# A nanobody against a DUF4180 domain-containing protein

The target was a DUF4180 domain-containing protein from Eubacteriales: MNTIVKNGVTISVADRTLRLESVQDILDLIVSASFMAHSAGVVVFRETLPERFFDLKSGLAGDMLQKFSNYNLRLAIVGDFSGYTSKSLKDFIYECNKGRLIFFKPDLEAAADALSSV

The starting nanobody, numbered sequentially along its chain, was: QVQLVESGGGLVQAGGSLRLSCAASERLTDNYITGWFRQAPGKEREFVAAIRQRLGLTDYADSVKGRFTISRDNNKNTISLQMNSLKPEDTAVYYCAAVSLEDVLEGIGEYAHWGQGTQVTVSS

This is the structural model for those sequences.
């Protein structure tokens, strides 16, 4: 992973070629960002997540994102989310963006701004 | 108990290449982070590269980016460091190190297992 520093906050940026298909992959990512790079936040790109992550009934989003809460690591997911029509997914994204831990942002700059702000 | 042994060090001309290998007494499974560190005489030990084997996630010190490549062997017992475009300032004892995912998730902040080191000398 590459790292950037914004407003004194170290942020890990995951490669677009990663395939984050399971909770174990999320634990690997968390360890790489926190232990190896000493980051306070991590950026992943939407294309690294499986489509069933965005189907909330699958439970995958809940399972994966709970690990960020458990290990006090902040996450931003970068991509275009405007095409989703599911009300539950749109509400979930909206509520995440109002919080402090998980963000859905259109680009890396917006993601870094969110992860470097308290 | 994981025991680590480095090999592949030696004397090489500036601009040359070397490949270091780290063998483990037991498998360096998907549960480990493995890294390379180096220490020149009179200096502190410094980070060189690390790899998380499950996803192949890598991290490099700025001083070696684009020149060094960490990789794993298909049998999972060996982690390698390919060192290209070597410079005299790369001269050091190189150490292999490892820590389990379990230990890191429980809050261990340092590598737990260390090899004895292999000397790399880059002459001008």
């Amino acid at each position: 992973m590459n790292t950037i520093v914004k407003n004194g906050v170290t942020i890990s940026v995951a490669d677009r070629t990663l395939r984050l298909e399971s909770v174990q992959d999320i634990l690997d990512l968390i360890v790489s960002a926190s232990f190896m790079a000493h980051s306070a936040g991590v950026v992943v790109f939407r294309e690294t997540l499986p489509e069933r992550f965005f189907d909330l009934k699958s439970g995958l989003a809940g399972d994966m994102l709970q690990k960020f809460s458990n290990y006090n690591l902040r996450l931003a997911i970068v991509g275009d989310f405007s095409g989703y029509t599911s009300k539950s997914l749109k509400d979930f994204i909206y509520e995440c963006n109002k919080g402090r831990l998980i963000f859905f942002k259109p680009d890396l700059e917006a993601a870094a701004d969110a992860l470097s702000s308290v | 108990q994981v025991q680590l042994v480095e090999s592949g060090g030696g004397l090489v001309q500036a601009g040359g290449s070397l490949r270091l290998s780290c063998a483990a007494s037991e498998r360096l499974t998907d549960n480990y982070i493995t890294g390379w560190f180096r220490q020149a005489p009179g200096k502190e030990r410094e980070f060189v590269a690390a790899i998380r084997q499950r996803l192949g996630l890598t991290d490099y010190a700025d001083s070696v980016k684009g020149r060094f490549t960490i990789s794993r062997d298909n049998n999972k017992n060996t982690i390698s460091l390919q060192m290209n475009s070597l410079k005299p300032e790369d001269t050091a004892v190189y150490y292999c190190a490892a820590v389990s995912l379990e230990d890191v998730l429980e809050g261990i902040g340092e590598y737990a297992h260390w090899g004895q080191g292999t000397q790399v000398t880059v002459s001008s």

All structures and changes in binding described here were predicted by computation, not measured.

## CDR2 and the surface around target F35

The first mutant carried L57I in the binder's CDR2, and its predicted interaction with the target was essentially unaffected. Leucine had rested against target L18 and S32, and isoleucine reached M1 and L29 as well. The two similarly sized hydrophobic residues apparently served equally well, and the starting sequence remained the best design so far.

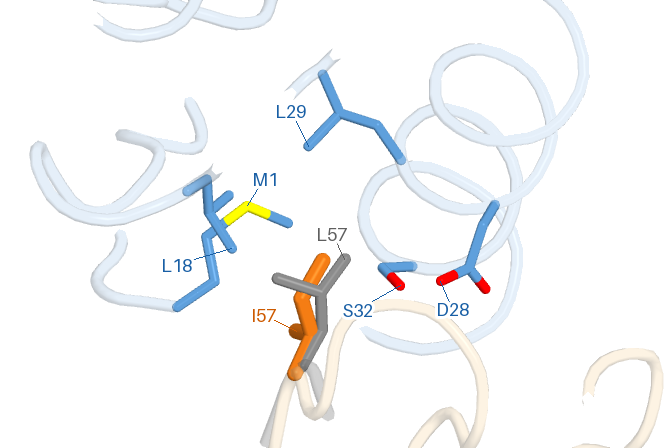
L57I near target M1, L18, D28, L29 and S32, with the old side chain in gray, the new one in orange and target residues in blue. Here and below, any dashes link polar atoms that lie close in one sampled model; the text goes by what most predictions agree on, which may be fewer bonds.

There was reason to expect that V99I, S100D and G109L, together in CDR3, made binding neither stronger nor weaker. Binder residue 99 lay against the ring of target F35 as either valine or isoleucine, both branched and nonpolar. Residue 100 had no stable contact before or after, and residue 109 only grazed F35. None of these mutations was kept.

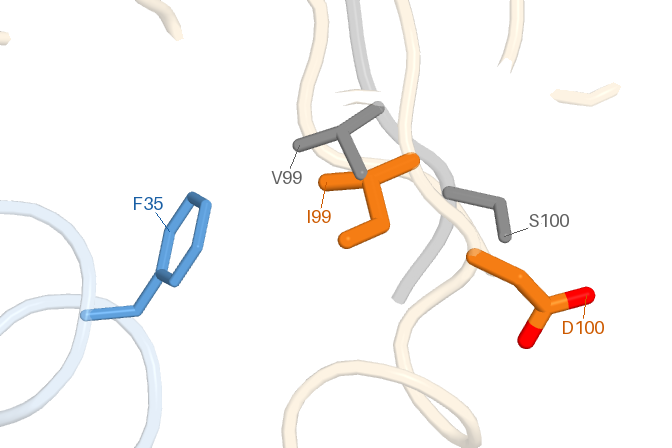
V99I and S100D, shown with target F35.

In the computational screen, the combination of L55K, V99K and L105Y was predicted to weaken binding greatly, and it was discarded. Binder L55 had lain against target D25 and D28, V99 against F35, and L105 against V31 and Y71. The mutant could not be placed reliably, so its contacts were unknown. A charge beside F35 or a bulkier ring beside V31 might have been costly, but no single mutation could be blamed.

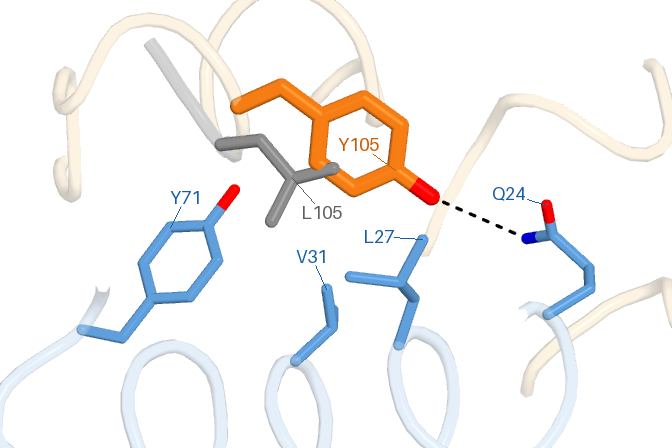
L105Y, shown with target Q24, L27, V31 and Y71.

Carrying T58V in CDR2, the binder was expected to bind like the best design so far. Binder T58 had formed a backbone-to-backbone hydrogen bond with target M1, whereas valine only brushed M1 and M36. That bond to the end of the target chain therefore seemed to contribute little. Threonine was retained.

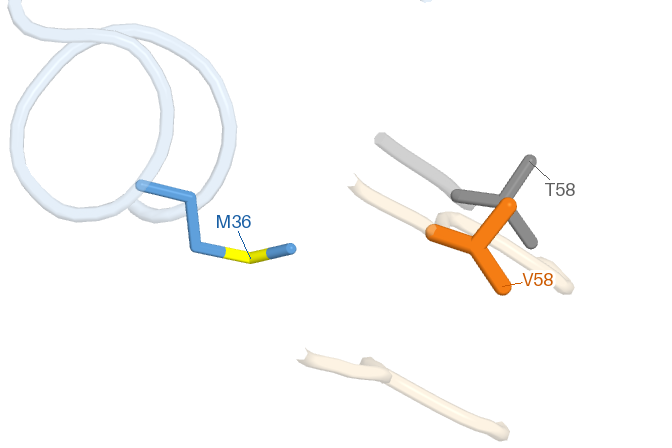
T58V, shown with target M36.

When it came to G109S in CDR3, predicted binding stayed where it was. Glycine and serine both made only glancing contact with target F35, which suggested that a small polar side chain had little to offer there. The mutation was not adopted.

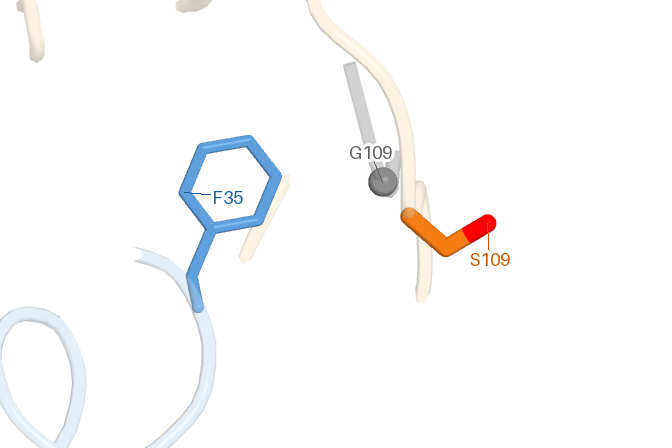
G109S, shown with target F35.

## The acidic patch and the neighbouring hydrophobic surface

The modelled interaction between the target and the mutant with R54N, D59N and Y111E suffered. In CDR2, R54 had formed salt bridges with target D25 and D28, hydrogen-bonded to S22 and leaned against Q24, while D59 had skimmed target M1, M36 and A37. In CDR3, Y111 had met target F35.

The mutant had no dependable binding arrangement and was dropped. Losing a positive charge beside two aspartates was one plausible cause, and replacing an aromatic partner of F35 with a carboxylate was another.

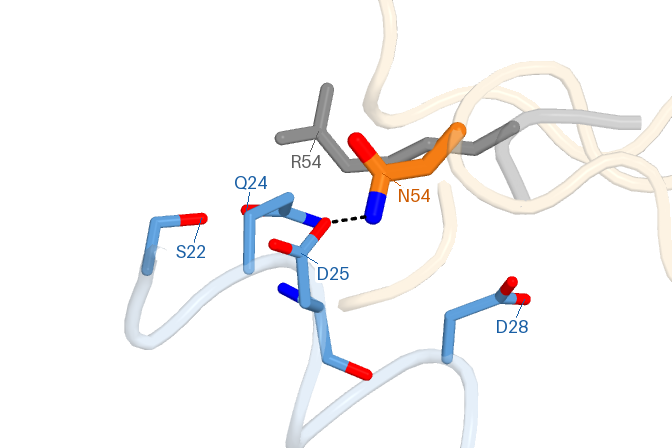
R54N, shown with target S22, Q24, D25 and D28.

There was reason to expect that L105P alone made binding weaker. This CDR3 leucine had made hydrophobic contact with target V31 and Y71, and the position of the proline mutant on the target was uncertain. Proline, being shorter and restricting the backbone, could have both removed that contact and distorted the loop. Leucine stayed.

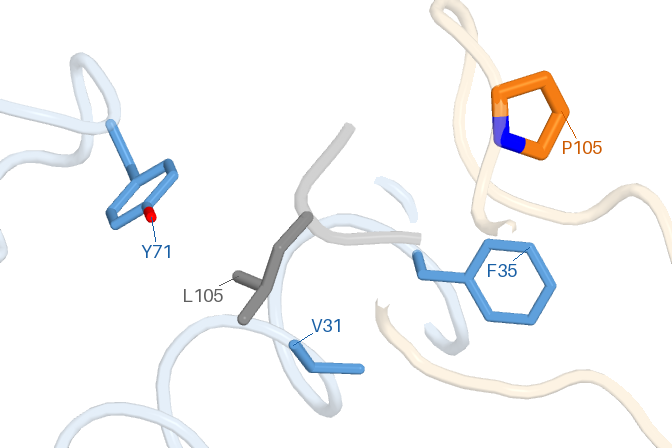
L105P, with the mutant laid onto the earlier design's pose, near target V31, F35 and Y71.

In the screen, R54L, L57W and V104I together were predicted to weaken binding, and they were not kept. They removed the arginine that paired with target D25 and D28, put a large ring where leucine had met L18 and S32, and enlarged a CDR3 valine touching V31 and F35. Lost charge or crowding could have been responsible, but there was no trustworthy model of the complex to distinguish them.

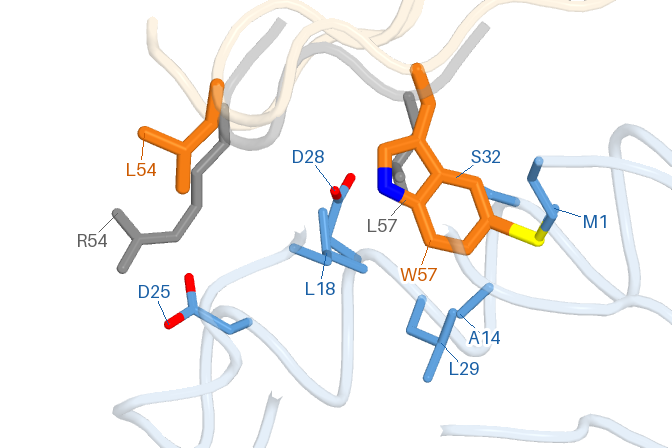
L57W and R54L, shown with target M1, A14, L18, D25, D28, L29 and S32.

With G109V, the binder was computed to bind much like the best design so far. Valine, like glycine, hardly reached target F35. Together with the serine and leucine mutants, this suggested that binder position 109 was a tolerant site at the rim of the interface. Glycine was left in place.

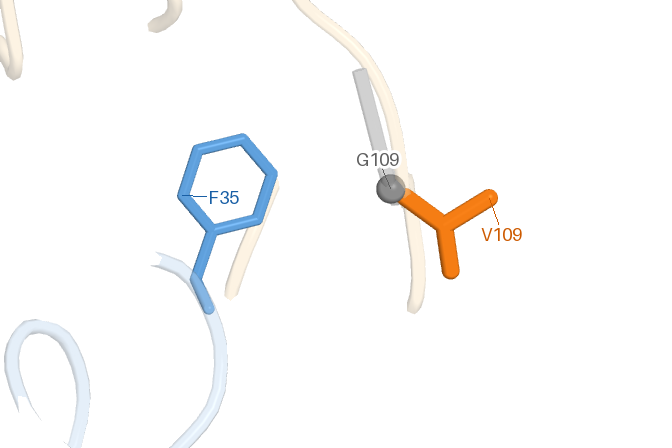
G109V, shown with target F35.

As for R54S, predicted binding got worse, and the starting design again stood. This mutant, which could not be positioned with confidence, isolated the loss of binder R54. Short, neutral serine could not replace the salt bridges to target D25 and D28. Arginine's charge and reach therefore probably mattered, consistent with the earlier combinations containing asparagine or leucine there.

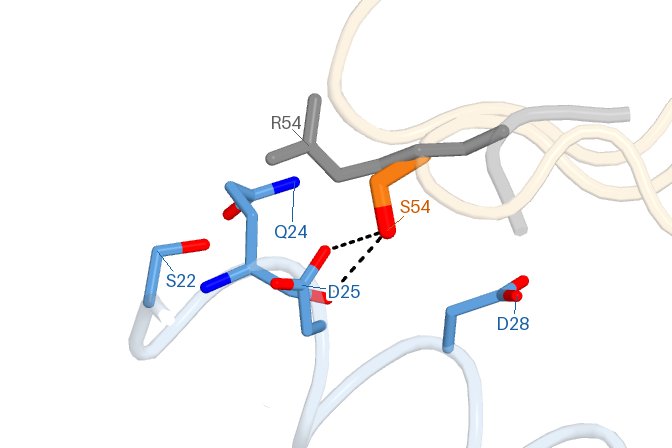
R54S, shown with target S22, Q24, D25 and D28.

## Along the target helix from L27 to F35

The predicted interaction between the target and the L101F mutant benefited greatly. Leucine at this CDR3 position had touched only target V31, whereas phenylalanine also covered L27 and D28. Elsewhere, binder R54 gained close contact with target D25, and binder D59 with A37. The broad ring probably fitted this face of the helix better than leucine did. This mutant became the best design so far and the basis for the next mutations.

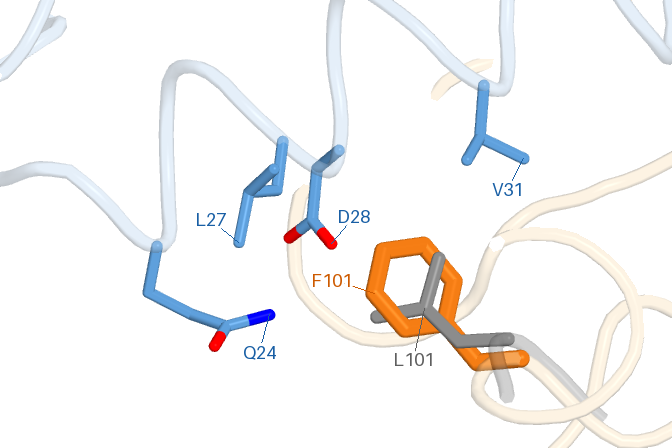
L101F, shown with target Q24, L27, D28 and V31.

There was reason to expect that adding L57I, F101V and G109S left binding about the same. Binder residue 57 exchanged target L18 and D28 for M1 while keeping S32, and residue 109 still only grazed F35. V101 lost the ring's contact with target L27 and merely brushed D28 and V31. Close contacts of binder R52 with D28 and of binder D59 with M36 also disappeared.

The contacts did not explain why these losses cost so little, and the result cautioned against treating a ring at 101 as essential. The L101F design was retained.

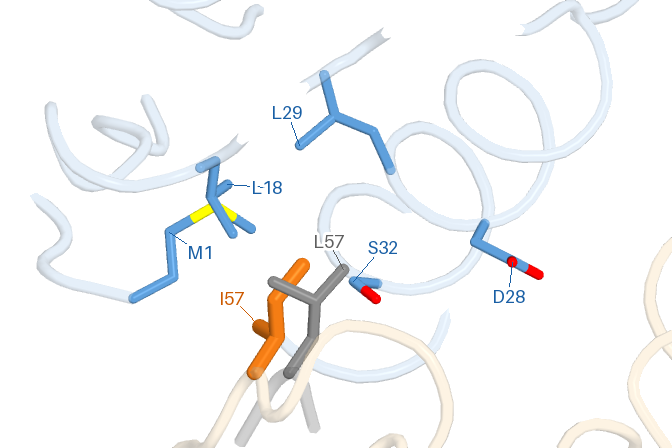
L57I, shown with target M1, L18, D28, L29 and S32.

In the computational screen, F101L with G109L and A112D was predicted to weaken binding sharply. Binder residue 101 again touched only target V31, and binder L57 lost its contact with D28. Residue 109 stayed at the fringe of F35, and residue 112 had no lasting contact in either form. Undoing L101F was the likeliest cause, given its effect alone, although the new charge at 112 could have contributed. The mutant was rejected.

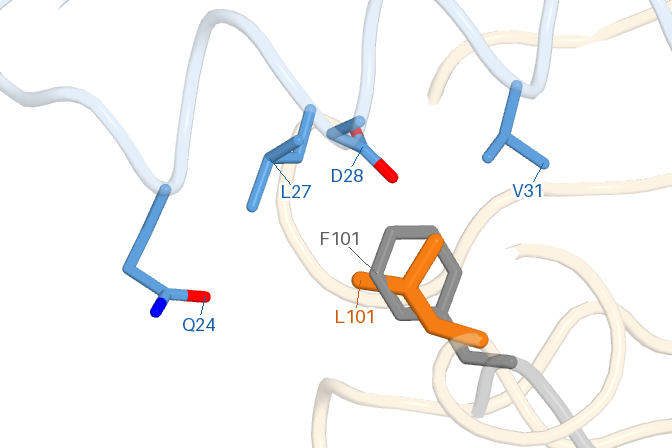
F101L, shown with target Q24, L27, D28 and V31.

Carrying R52S, I108N and Y111F, the binder was predicted to bind far better than the best design so far, and all three mutations were kept. In CDR2, R52 had lain against target D28 and M36 and formed a salt bridge with D28. Serine instead hydrogen-bonded to D28, and binder R54 and L55 gained backbone hydrogen bonds to that same aspartate. R54 also gained a hydrogen bond to target S22 but lost its salt bridge with D28, while binder L57 and D59 lost contact with D28 and A37, respectively.

In CDR3, N108 gave up isoleucine's faint contact with target F35, and F111 met F35 as tyrosine had. The small serine may have let CDR2 settle around D28, with hydrogen bonds outweighing the lost salt bridges, but no mutant separated its contribution from the other two.

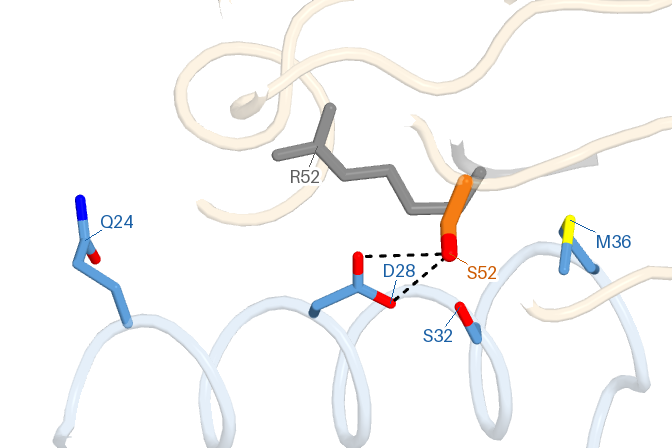
R52S, shown with target Q24, D28, S32 and M36.

When it came to V99Q on this new background, predicted binding got worse. The CDR3 valine had sat against target F35, whereas glutamine found no consistent partner. New contacts of binder L105 with target I30, and a hydrogen bond from binder E106 to target Y71, did not compensate. Position 99 seemed to need a nonpolar side chain, in keeping with the earlier isoleucine and lysine combinations, and valine was retained.

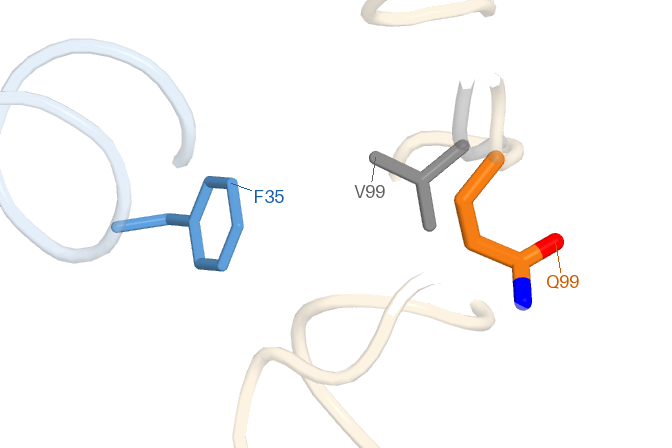
V99Q, shown with target F35.

## The interface as a whole

The best design overall carried R52S, L101F, I108N and Y111F. Its interface was modelled with confidence, and it was predicted to bind far better than the starting nanobody.

Its sequence was: QVQLVESGGGLVQAGGSLRLSCAASERLTDNYITGWFRQAPGKEREFVAAISQRLGLTDYADSVKGRFTISRDNNKNTISLQMNSLKPEDTAVYYCAAVSFEDVLEGNGEFAHWGQGTQVTVSS

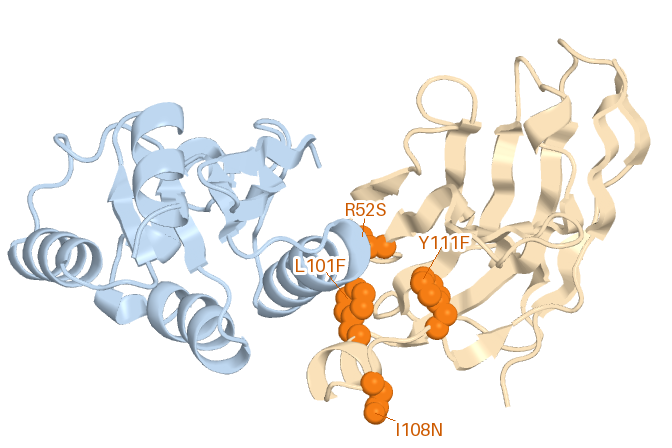
The final complex, with the target in pale blue, the binder in pale orange and side chains that differ from the start as orange spheres.

At the target's acidic patch, the predictions favored a long, positive R54 in the binder, paired with target D25. They also favored hydrogen bonds to target D28 from a small S52 and the nearby backbone, although S52 was tested only alongside N108 and F111. Binder L55 and L57 supplied nonpolar contact nearby, with isoleucine also accepted at 57.

Around target V31, F35 and Y71, the predictions favored hydrophobic cover from binder I33, V99, V104, L105 and an aromatic residue at 111. At 101, phenylalanine was much preferred to leucine, though valine was tolerated in one combination. The substitutions tried at 58, 100 and 109 offered no evident gain. The changes the predictions most clearly argued against were removing R54, placing a polar side chain at 99 and putting proline at 105.